# Mutations in a nanobody directed at a bacterial VOC family protein

Target, a bacterial VOC family protein: MLKLDHFGFVTKDLEKCVRFYEACLAPLGLKLTERGDGFALFGTDPKSPFLWVGTLRPETWTDQHGPGRSPLHMAFSTTDRAEVDAFHQRGLAAGGRDNGAPGPRVGAYKYYAAFLLDPDGNNIEACVREM

Starting nanobody (VHH): QVQLQESGGGLVQAGGSLRLSCATSTHTLSRYTMAWFRQAPGKEREFVAVLLRGFRAGDYANSVKNRFTISRDNAKNTVYLQMNSLKPEDTAVYYCAAAEAIYGVFRPEFYDNWGQGTQVTVSS

The two are predicted to dock like this:
Amino acid sequence: MLKLDHFGFVTKDLEKCVRFYEACLAPLGLKLTERGDGFALFGTDPKSPFLWVGTLRPETWTDQHGPGRSPLHMAFSTTDRAEVDAFHQRGLAAGGRDNGAPGPRVGAYKYYAAFLLDPDGNNIEACVREM
Amino acid sequence: QVQLQESGGGLVQAGGSLRLSCATSTHTLSRYTMAWFRQAPGKEREFVAVLLRGFRAGDYANSVKNRFTISRDNAKNTVYLQMNSLKPEDTAVYYCAAAEAIYGVFRPEFYDNWGQGTQVTVSS
Repeated sequence: MLKLDHFGFVTKDLEKCVRFYEACLAPLGLKLTERGDGFALFGTDPKSPFLWVGTLRPETWTDQHGPGRSPLHMAFSTTDRAEVDAFHQRGLAAGGRDNGAPGPRVGAYKYYAAFLLDPDGNNIEACVREM
Repeated sequence: QVQLQESGGGLVQAGGSLRLSCATSTHTLSRYTMAWFRQAPGKEREFVAVLLRGFRAGDYANSVKNRFTISRDNAKNTVYLQMNSLKPEDTAVYYCAAAEAIYGVFRPEFYDNWGQGTQVTVSS
């Protein structure tokens, strides 16, 4: 079954980024598993990396590239509303900005979600789908 | 499997410099994460420096920041460790290691390919 194995992006400020993601992802079961000066990894354990963030400049970048120039949207699925609430509350306390308080969302299916902007302006969501 | 051979070690006075080389068997060195580890007598191998595949700038152990620089020369299929301002506590056997992944890079157990090591001795 195909699934997203891991994701990565470049950040303007690794310390702020790590503080934010460590706080908001902990309720979702992700933790900091590896940290250097120029990058950090989050996952469920050291052999299961999921999120890479860093300040190292990729060799393929030109002057047209930069952190936050094309803001990303990333959503983490979870299993209950309390984890979504904690994601949002902890992310706000750790330097995130509100982009949608926890609540029911109207759409093609019922779900409960919260949204934060990370230090680079990326739109980060935690959600649980409810039938 | 990539083969690795270190060279350039030796005896140097504190404050001095050495450049270690790691010759590799691959012609596509940029596809590898390359790292240096070191081992002093009676101690475990410890991380020194890493150059992630796809990046030009390295990441370093705190004890060597601003003194050591990892680099690669793709035309020569060689990785270097420039060591400046050497201290007696830098004395160790230095090992070059290679992997194709960008995770687990600070841990020796994630590297499949190792050189035989080169001795660096820093006298006071």

The site combines target strands carrying Glu34, Phe39, Leu41, Phe50 and Trp52 with loops around Asp37, Lys47 and Glu59. The binder's CDR2 initially reaches target Asp37, Phe39, Trp52 and the Leu56–Glu59 segment, while CDR3 meets target Glu34–Gly36, Phe39 and Pro49. Binder framework residues Lys65 and Arg72 form salt bridges with target Asp37 and Glu59, respectively.

All structures and outcomes here are computed predictions, and none comes from an experiment. Each trial mutates the reference, meaning the best binder so far. Numbering runs sequentially along each chain and follows no antibody scheme.

## Trial 1: Asp59His

Asp59His makes the modelled interface deteriorate, and the starting design remains the reference. In CDR2, Asp59 rests against target Gly36, Asp37 and Phe39 and hydrogen-bonds to the backbone of target Asp37 and Gly38. The histidine variant cannot be placed reliably. A short carboxylate probably suits this backbone well enough to offset the nearby negative charge of target Asp37.

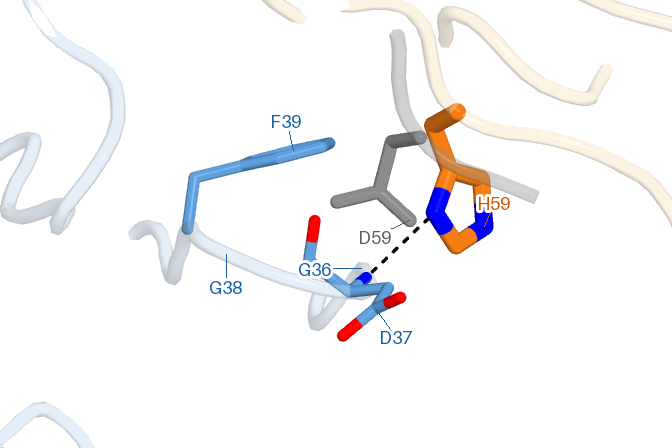
Asp59His, with the old side chain in gray, the new one in orange, and target Gly36, Asp37, Gly38 and Phe39 in blue. Only one of the repeated predictions is pictured each time, with dashes for its possible hydrogen bonds; the text goes by what most predictions agree on, which may be fewer bonds.

## Trial 2: Phe106Leu

With Phe106Leu, the modelled interface improves, and the variant becomes the reference. The CDR3 phenylalanine lies across target Glu34, Arg35, Gly36 and Phe39. Leucine touches only target Glu34 and Phe39, but its backbone gains a hydrogen bond to that glutamate. The smaller side chain may let the loop settle better, although binder Arg72 loses its salt bridge.

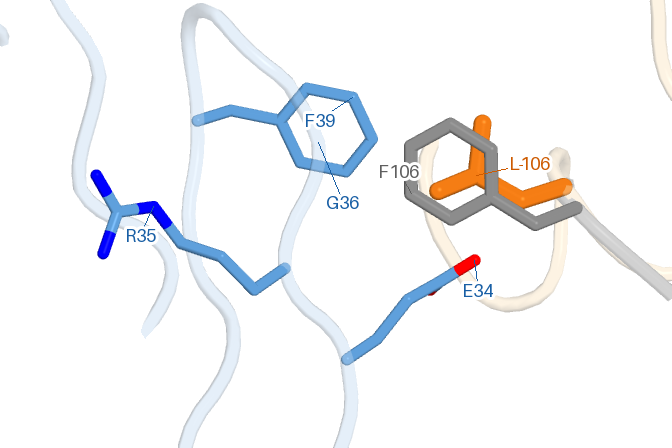
Phe106Leu beside target Glu34, Arg35, Gly36 and Phe39.

## Trial 3: Ala57Asp

The modelled interface improves greatly with Ala57Asp, which is carried forward. In CDR2, alanine only grazes target Leu56. Aspartate sits against target Leu56 and Arg57, forming a salt bridge with the arginine and a hydrogen bond to its backbone. Neighbouring binder Arg56 also gains contact with target Arg57 and hydrogen bonds to the backbone of target Arg57 and Pro58. Charge pairing plausibly draws the two loops together.

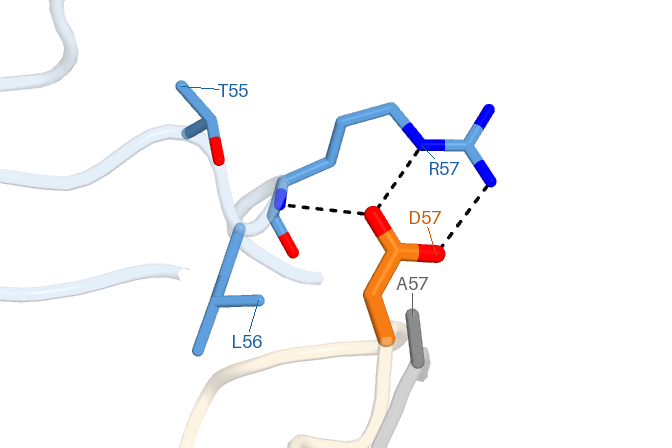
Ala57Asp with target Thr55, Leu56 and Arg57.

## Trial 4: Gly104Val

Gly104Val causes the modelled interface to deteriorate and is dropped. Either residue at this CDR3 position hydrogen-bonds through its backbone to target Glu34, so valine adds no contact. Elsewhere, binder Arg56 loses its hydrogen bond to target Pro58, but that change in another loop does not clearly explain the result.

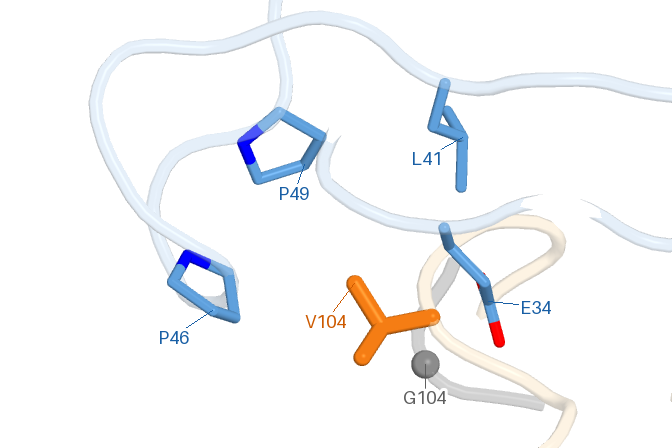
Gly104Val near target Glu34, Leu41, Pro46 and Pro49.

## Trial 5: Gly54Tyr + Tyr103Arg

Together, Gly54Tyr + Tyr103Arg improve the modelled interface, and both enter the reference. In CDR3, Tyr103 touches target Leu41 and Pro49. Arginine instead lies along target Leu41, Lys47 and Phe50 and hydrogen-bonds to the backbone of target Pro46, Lys47 and Ser48. In CDR2, Tyr54 keeps glycine's main-chain hydrogen bond with target Glu59.

Binder Ser30 gains a hydrogen bond to target Glu59, binder Arg72 recovers its salt bridge, and binder Ile102 reaches target Phe50. Binder Arg56, Asp59 and Leu106 each give up an interaction. Arginine's guanidinium group suits exposed backbone carbonyls and may account for the gain, but neither mutation is tested alone.

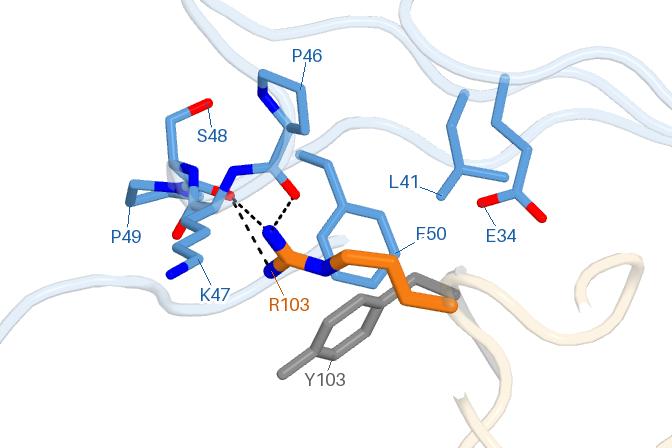
Tyr103Arg with target Leu41 and the Pro46–Phe50 segment.

## Trial 6: Asp59Glu

After Asp59Glu, the modelled interface deteriorates, so aspartate stays. Glutamate preserves the hydrogen bonds to the backbone of target Asp37 and Gly38 and adds contact with target Gly36. However, binder Lys65 no longer rests against target Asp37. Because the charge is unchanged, side-chain length appears to matter here.

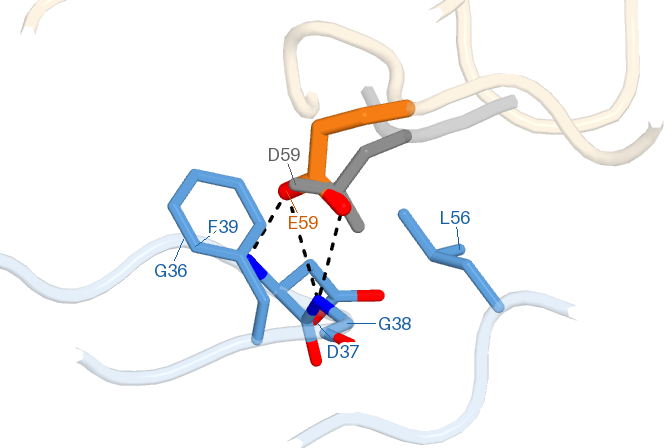
Asp59Glu beside target Gly36, Asp37, Gly38 and Phe39.

## Trial 7: Ile102Phe + Arg103Lys

The modelled interface deteriorates with Ile102Phe + Arg103Lys, and neither CDR3 mutation is kept. Isoleucine contacts target Phe50 and Trp52, whereas phenylalanine meets target His6, Leu41 and Pro49. Lysine touches target Pro49 and, of arginine's hydrogen bonds, retains only the one to target Lys47. Its amine probably cannot span the loop as guanidinium does, though the altered packing at position 102 may also contribute.

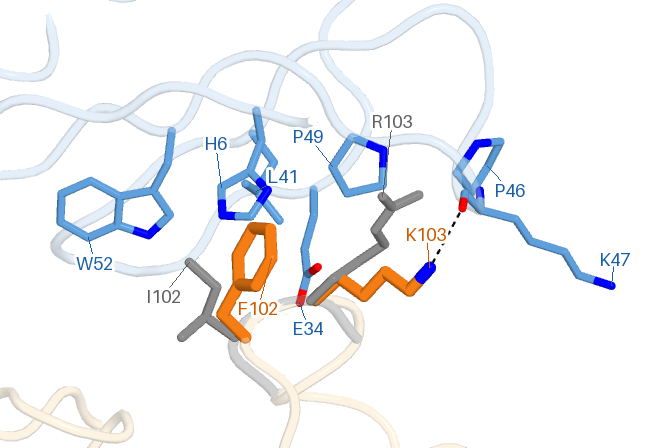
Ile102Phe + Arg103Lys among target His6, Leu41, Pro46, Lys47, Pro49 and Trp52.

## Trial 8: Asp59Tyr + Gly104Lys

Asp59Tyr + Gly104Lys makes the modelled interface deteriorate sharply, and the reference stands. Beforehand, Asp59 hydrogen-bonds to target Asp37 and Gly38, and the Gly104 backbone to target Glu34. The variant has no dependable predicted placement, so its contacts cannot be compared. The result fits the earlier sensitivity of position 59, but the lysine may share responsibility.

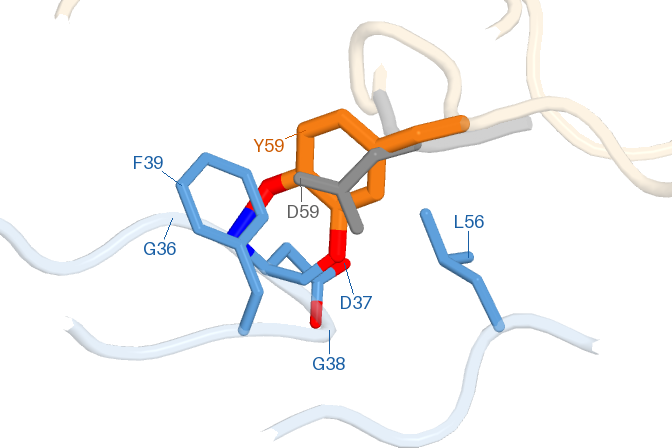
Asp59Tyr with target Gly36–Phe39 and Leu56.

## Trial 9: Ile102Leu

Ile102Leu leaves the modelled interface essentially unchanged and is not adopted. Isoleucine's packing against target Phe50 and Trp52 gives way to glancing contact with target His6, Leu41 and Phe50. Binder Val105 gains contact with target Phe39, while binder Arg103 loses contact with target Leu41. These shifts may roughly cancel.

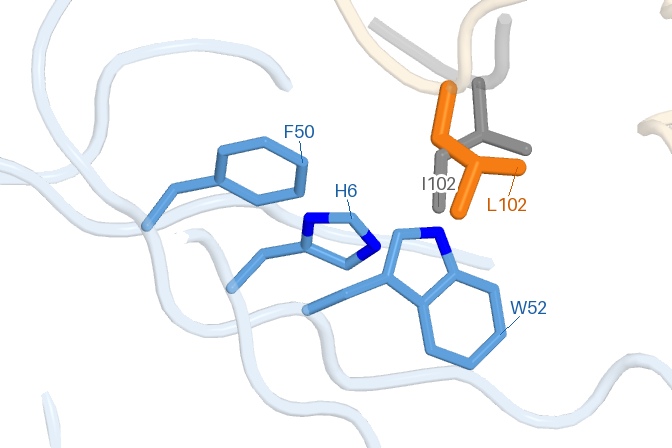
Ile102Leu near target His6, Phe50 and Trp52.

## Trial 10: Thr28Ser + Ala99Lys

With Thr28Ser + Ala99Lys, the modelled interface improves, giving a new reference. Neither position 28 in CDR1 nor position 99 in CDR3 contacts the target consistently, before or after mutation. The only new contact is between binder Val105 and target Phe39. An indirect effect on loop shape is possible, but the contacts do not establish a cause or single out either mutation.

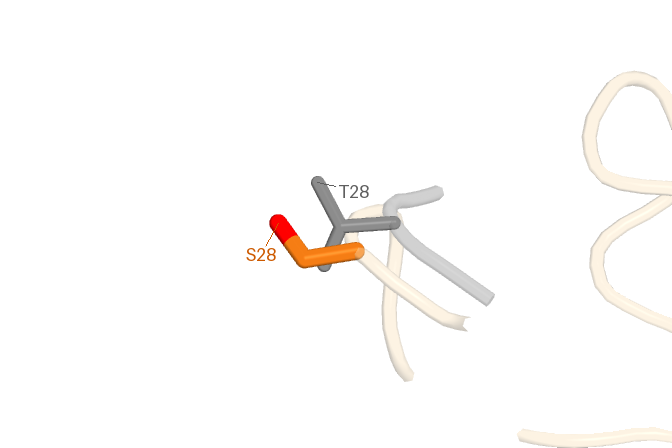
Thr28Ser, with no target residue close enough to be drawn.

## Trial 11: Ser30Tyr + Arg56Phe

Ser30Tyr + Arg56Phe is discarded because the modelled interface deteriorates. In CDR1, serine's hydrogen bond to target Glu59 is replaced by a faint tyrosine contact. In CDR2, Phe56 keeps the main-chain pairing and packing with target Arg57, but loses arginine's contact with target Glu59 and its hydrogen bond to the backbone of target Trp61. Binder Arg103 also loses packing against target Pro46. These losses seem to outweigh any relief from removing a positive charge near target Arg57.

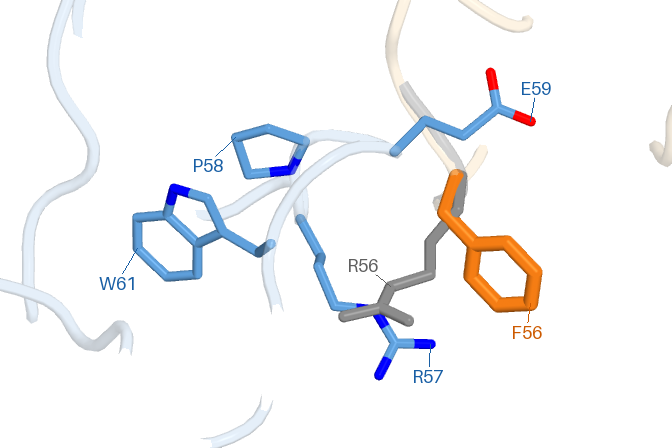
Arg56Phe beside target Arg57, Pro58, Glu59 and Trp61.

## Trial 12: Tyr54His + Arg103Thr

Under Tyr54His + Arg103Thr, the modelled interface deteriorates, and the reference is retained. His54 preserves the main-chain bond with target Glu59. Thr103 touches target Leu41 and Pro49 but lacks arginine's hydrogen bonds to target Pro46 and Ser48. Binder Ile102 loses contact with target Phe50, and binder Arg56 trades packing against target Glu59 for a bond to its backbone. Threonine's short reach is the likelier cause, although it is not isolated.

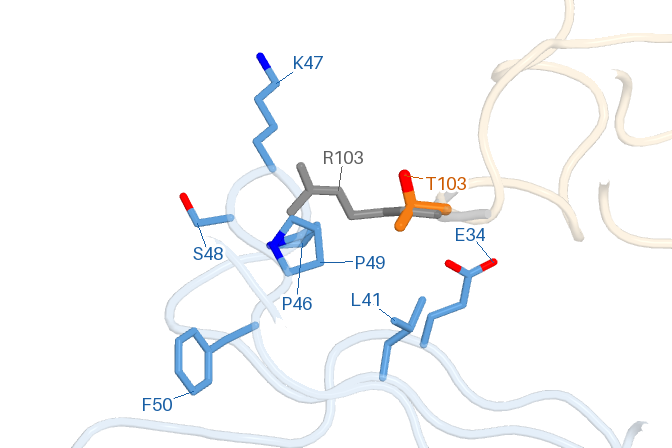
Arg103Thr with target Leu41 and the Pro46–Phe50 segment.

## Trial 13: Phe55Lys

The modelled interface holds about level with Phe55Lys, and the reference keeps phenylalanine. This CDR2 ring lies against target Trp52, Leu56, Arg57 and Pro58. Lysine retains the first two contacts and hydrogen-bonds to the backbone of target Leu56, a residue that binder Leu52 now also touches. Its aliphatic stem and new bond may compensate for the missing ring.

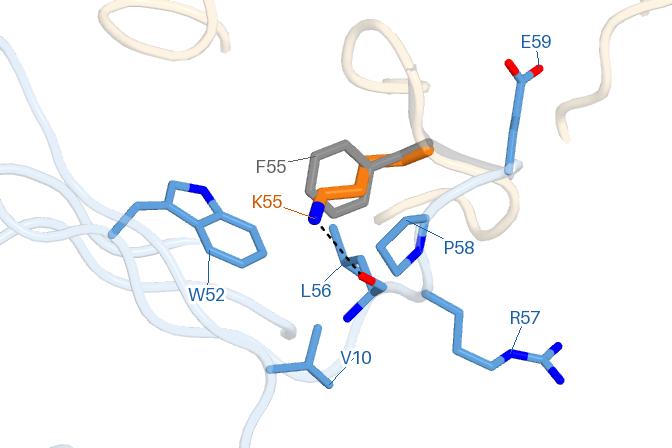
Phe55Lys among target Trp52, Leu56, Arg57 and Pro58.

## Trial 14: Tyr54Asn

Tyr54Asn makes little difference to the modelled interface and is not carried forward. The main-chain hydrogen bond with target Glu59 persists, as it does with glycine and histidine. Binder Ser30 loses its bond to that glutamate, while binder Arg56 gains one to its backbone. Position 54 appears to act mainly through its main chain.

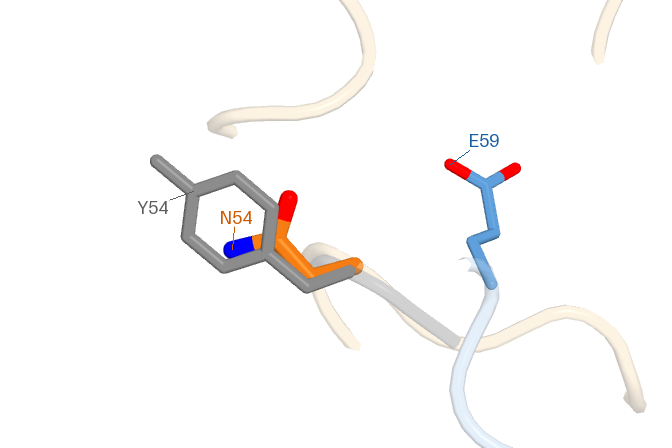
Tyr54Asn beside target Glu59.

## Trial 15: Gly58Ile

With Gly58Ile, the modelled interface deteriorates severely, so glycine remains. This CDR2 glycine only brushes target Leu56, and the isoleucine variant yields no trustworthy arrangement of the complex. A bulky, branched side chain may crowd the target or distort the backbone between binder Asp57 and Asp59.

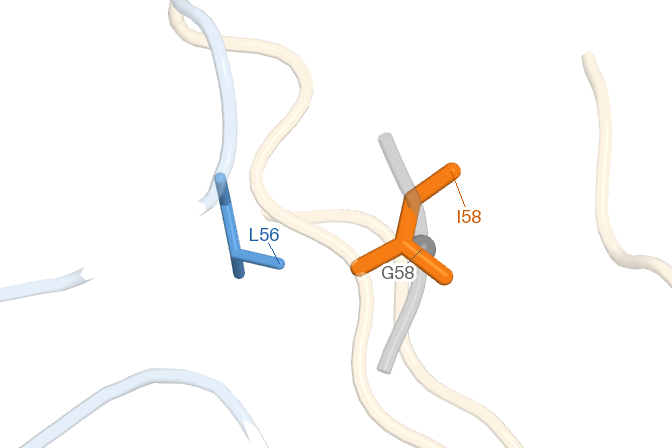
Gly58Ile laid onto the reference's pose, near target Leu56.

## Trial 16: Gly104Leu

Gly104Leu leaves the modelled interface about the same, and the reference stands. The backbone bond to target Glu34 survives, although binder Arg103 and Val105 lose packing against target Pro46 and Phe39, respectively. Since leucine is tolerated, size alone is unlikely to explain the valine result. Valine's branching next to the backbone may matter, but the two trials use different references.

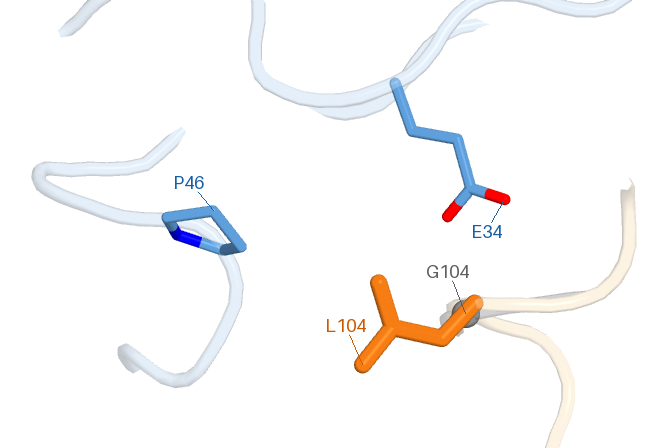
Gly104Leu near target Glu34 and Pro46.

## Trial 17: Ser30Ala

No appreciable change in the modelled interface follows Ser30Ala, and serine is kept. Alanine loses the hydrogen bond to target Glu59 and makes no lasting contact of its own, so that bond appears dispensable. The deterioration in trial 11 therefore more likely reflects Arg56Phe or the bulk of Tyr30.

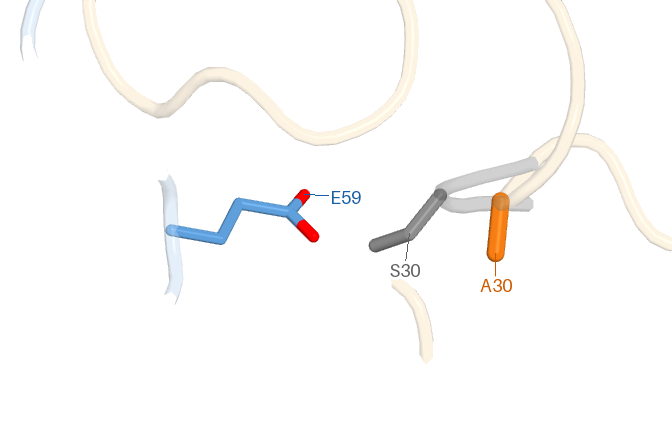
Ser30Ala beside target Glu59.

## Thr28Ser + Gly54Tyr + Ala57Asp + Ala99Lys + Tyr103Arg + Phe106Leu

The best design overall is the reference established in trial 10, which carries these six mutations. Its modelled interface improves greatly on the starting design and is predicted with confidence.

Final nanobody: QVQLQESGGGLVQAGGSLRLSCATSTHSLSRYTMAWFRQAPGKEREFVAVLLRYFRDGDYANSVKNRFTISRDNAKNTVYLQMNSLKPEDTAVYYCAAKEAIRGVLRPEFYDNWGQGTQVTVSS

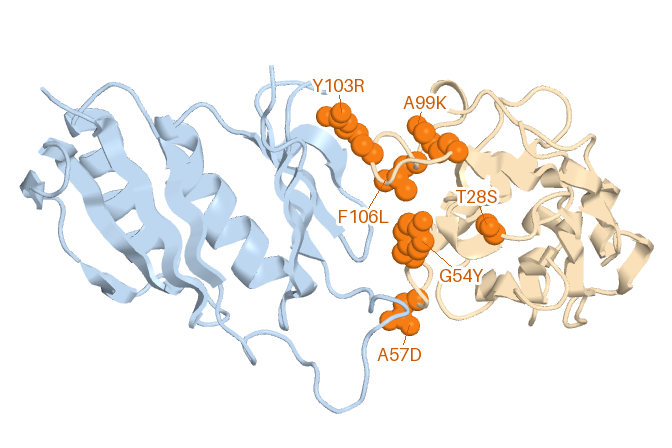
The whole final complex, with the target in pale blue, the binder in pale orange and the side chains that differ from the start as orange spheres.

## What the target wants from a binder

The predictions favor polar side chains that engage the backbone of the target's loops. In CDR2, Asp57 pairs with target Arg57 and gives the largest gain, Asp59 fits the target's Asp37–Gly38 backbone, and Arg56 reaches along target Arg57–Trp61. In CDR3, Arg103 appears to supply the length and hydrogen-bond donors suited to target Pro46–Ser48. Framework Lys65 and Arg72 complement target Asp37 and Glu59, although neither is varied.

For the target's aromatic residues, the predictions favor moderately sized aliphatic partners: binder Val105 and Leu106 against target Phe39, and binder Ile102 against target Phe50 and Trp52, with leucine tolerated at 102. Binder position 55 accepts phenylalanine or lysine, position 30 accepts serine or alanine, and positions 54 and 104 bond through their backbones. Ser28 and Lys99 are favored as a pair despite having no stable target contact.

The predictions disfavor replacing binder Asp59, even with glutamate, and placing isoleucine at 58 or valine at 104. They also argue against giving up binder Arg56 or Arg103, though that evidence comes only from paired mutations.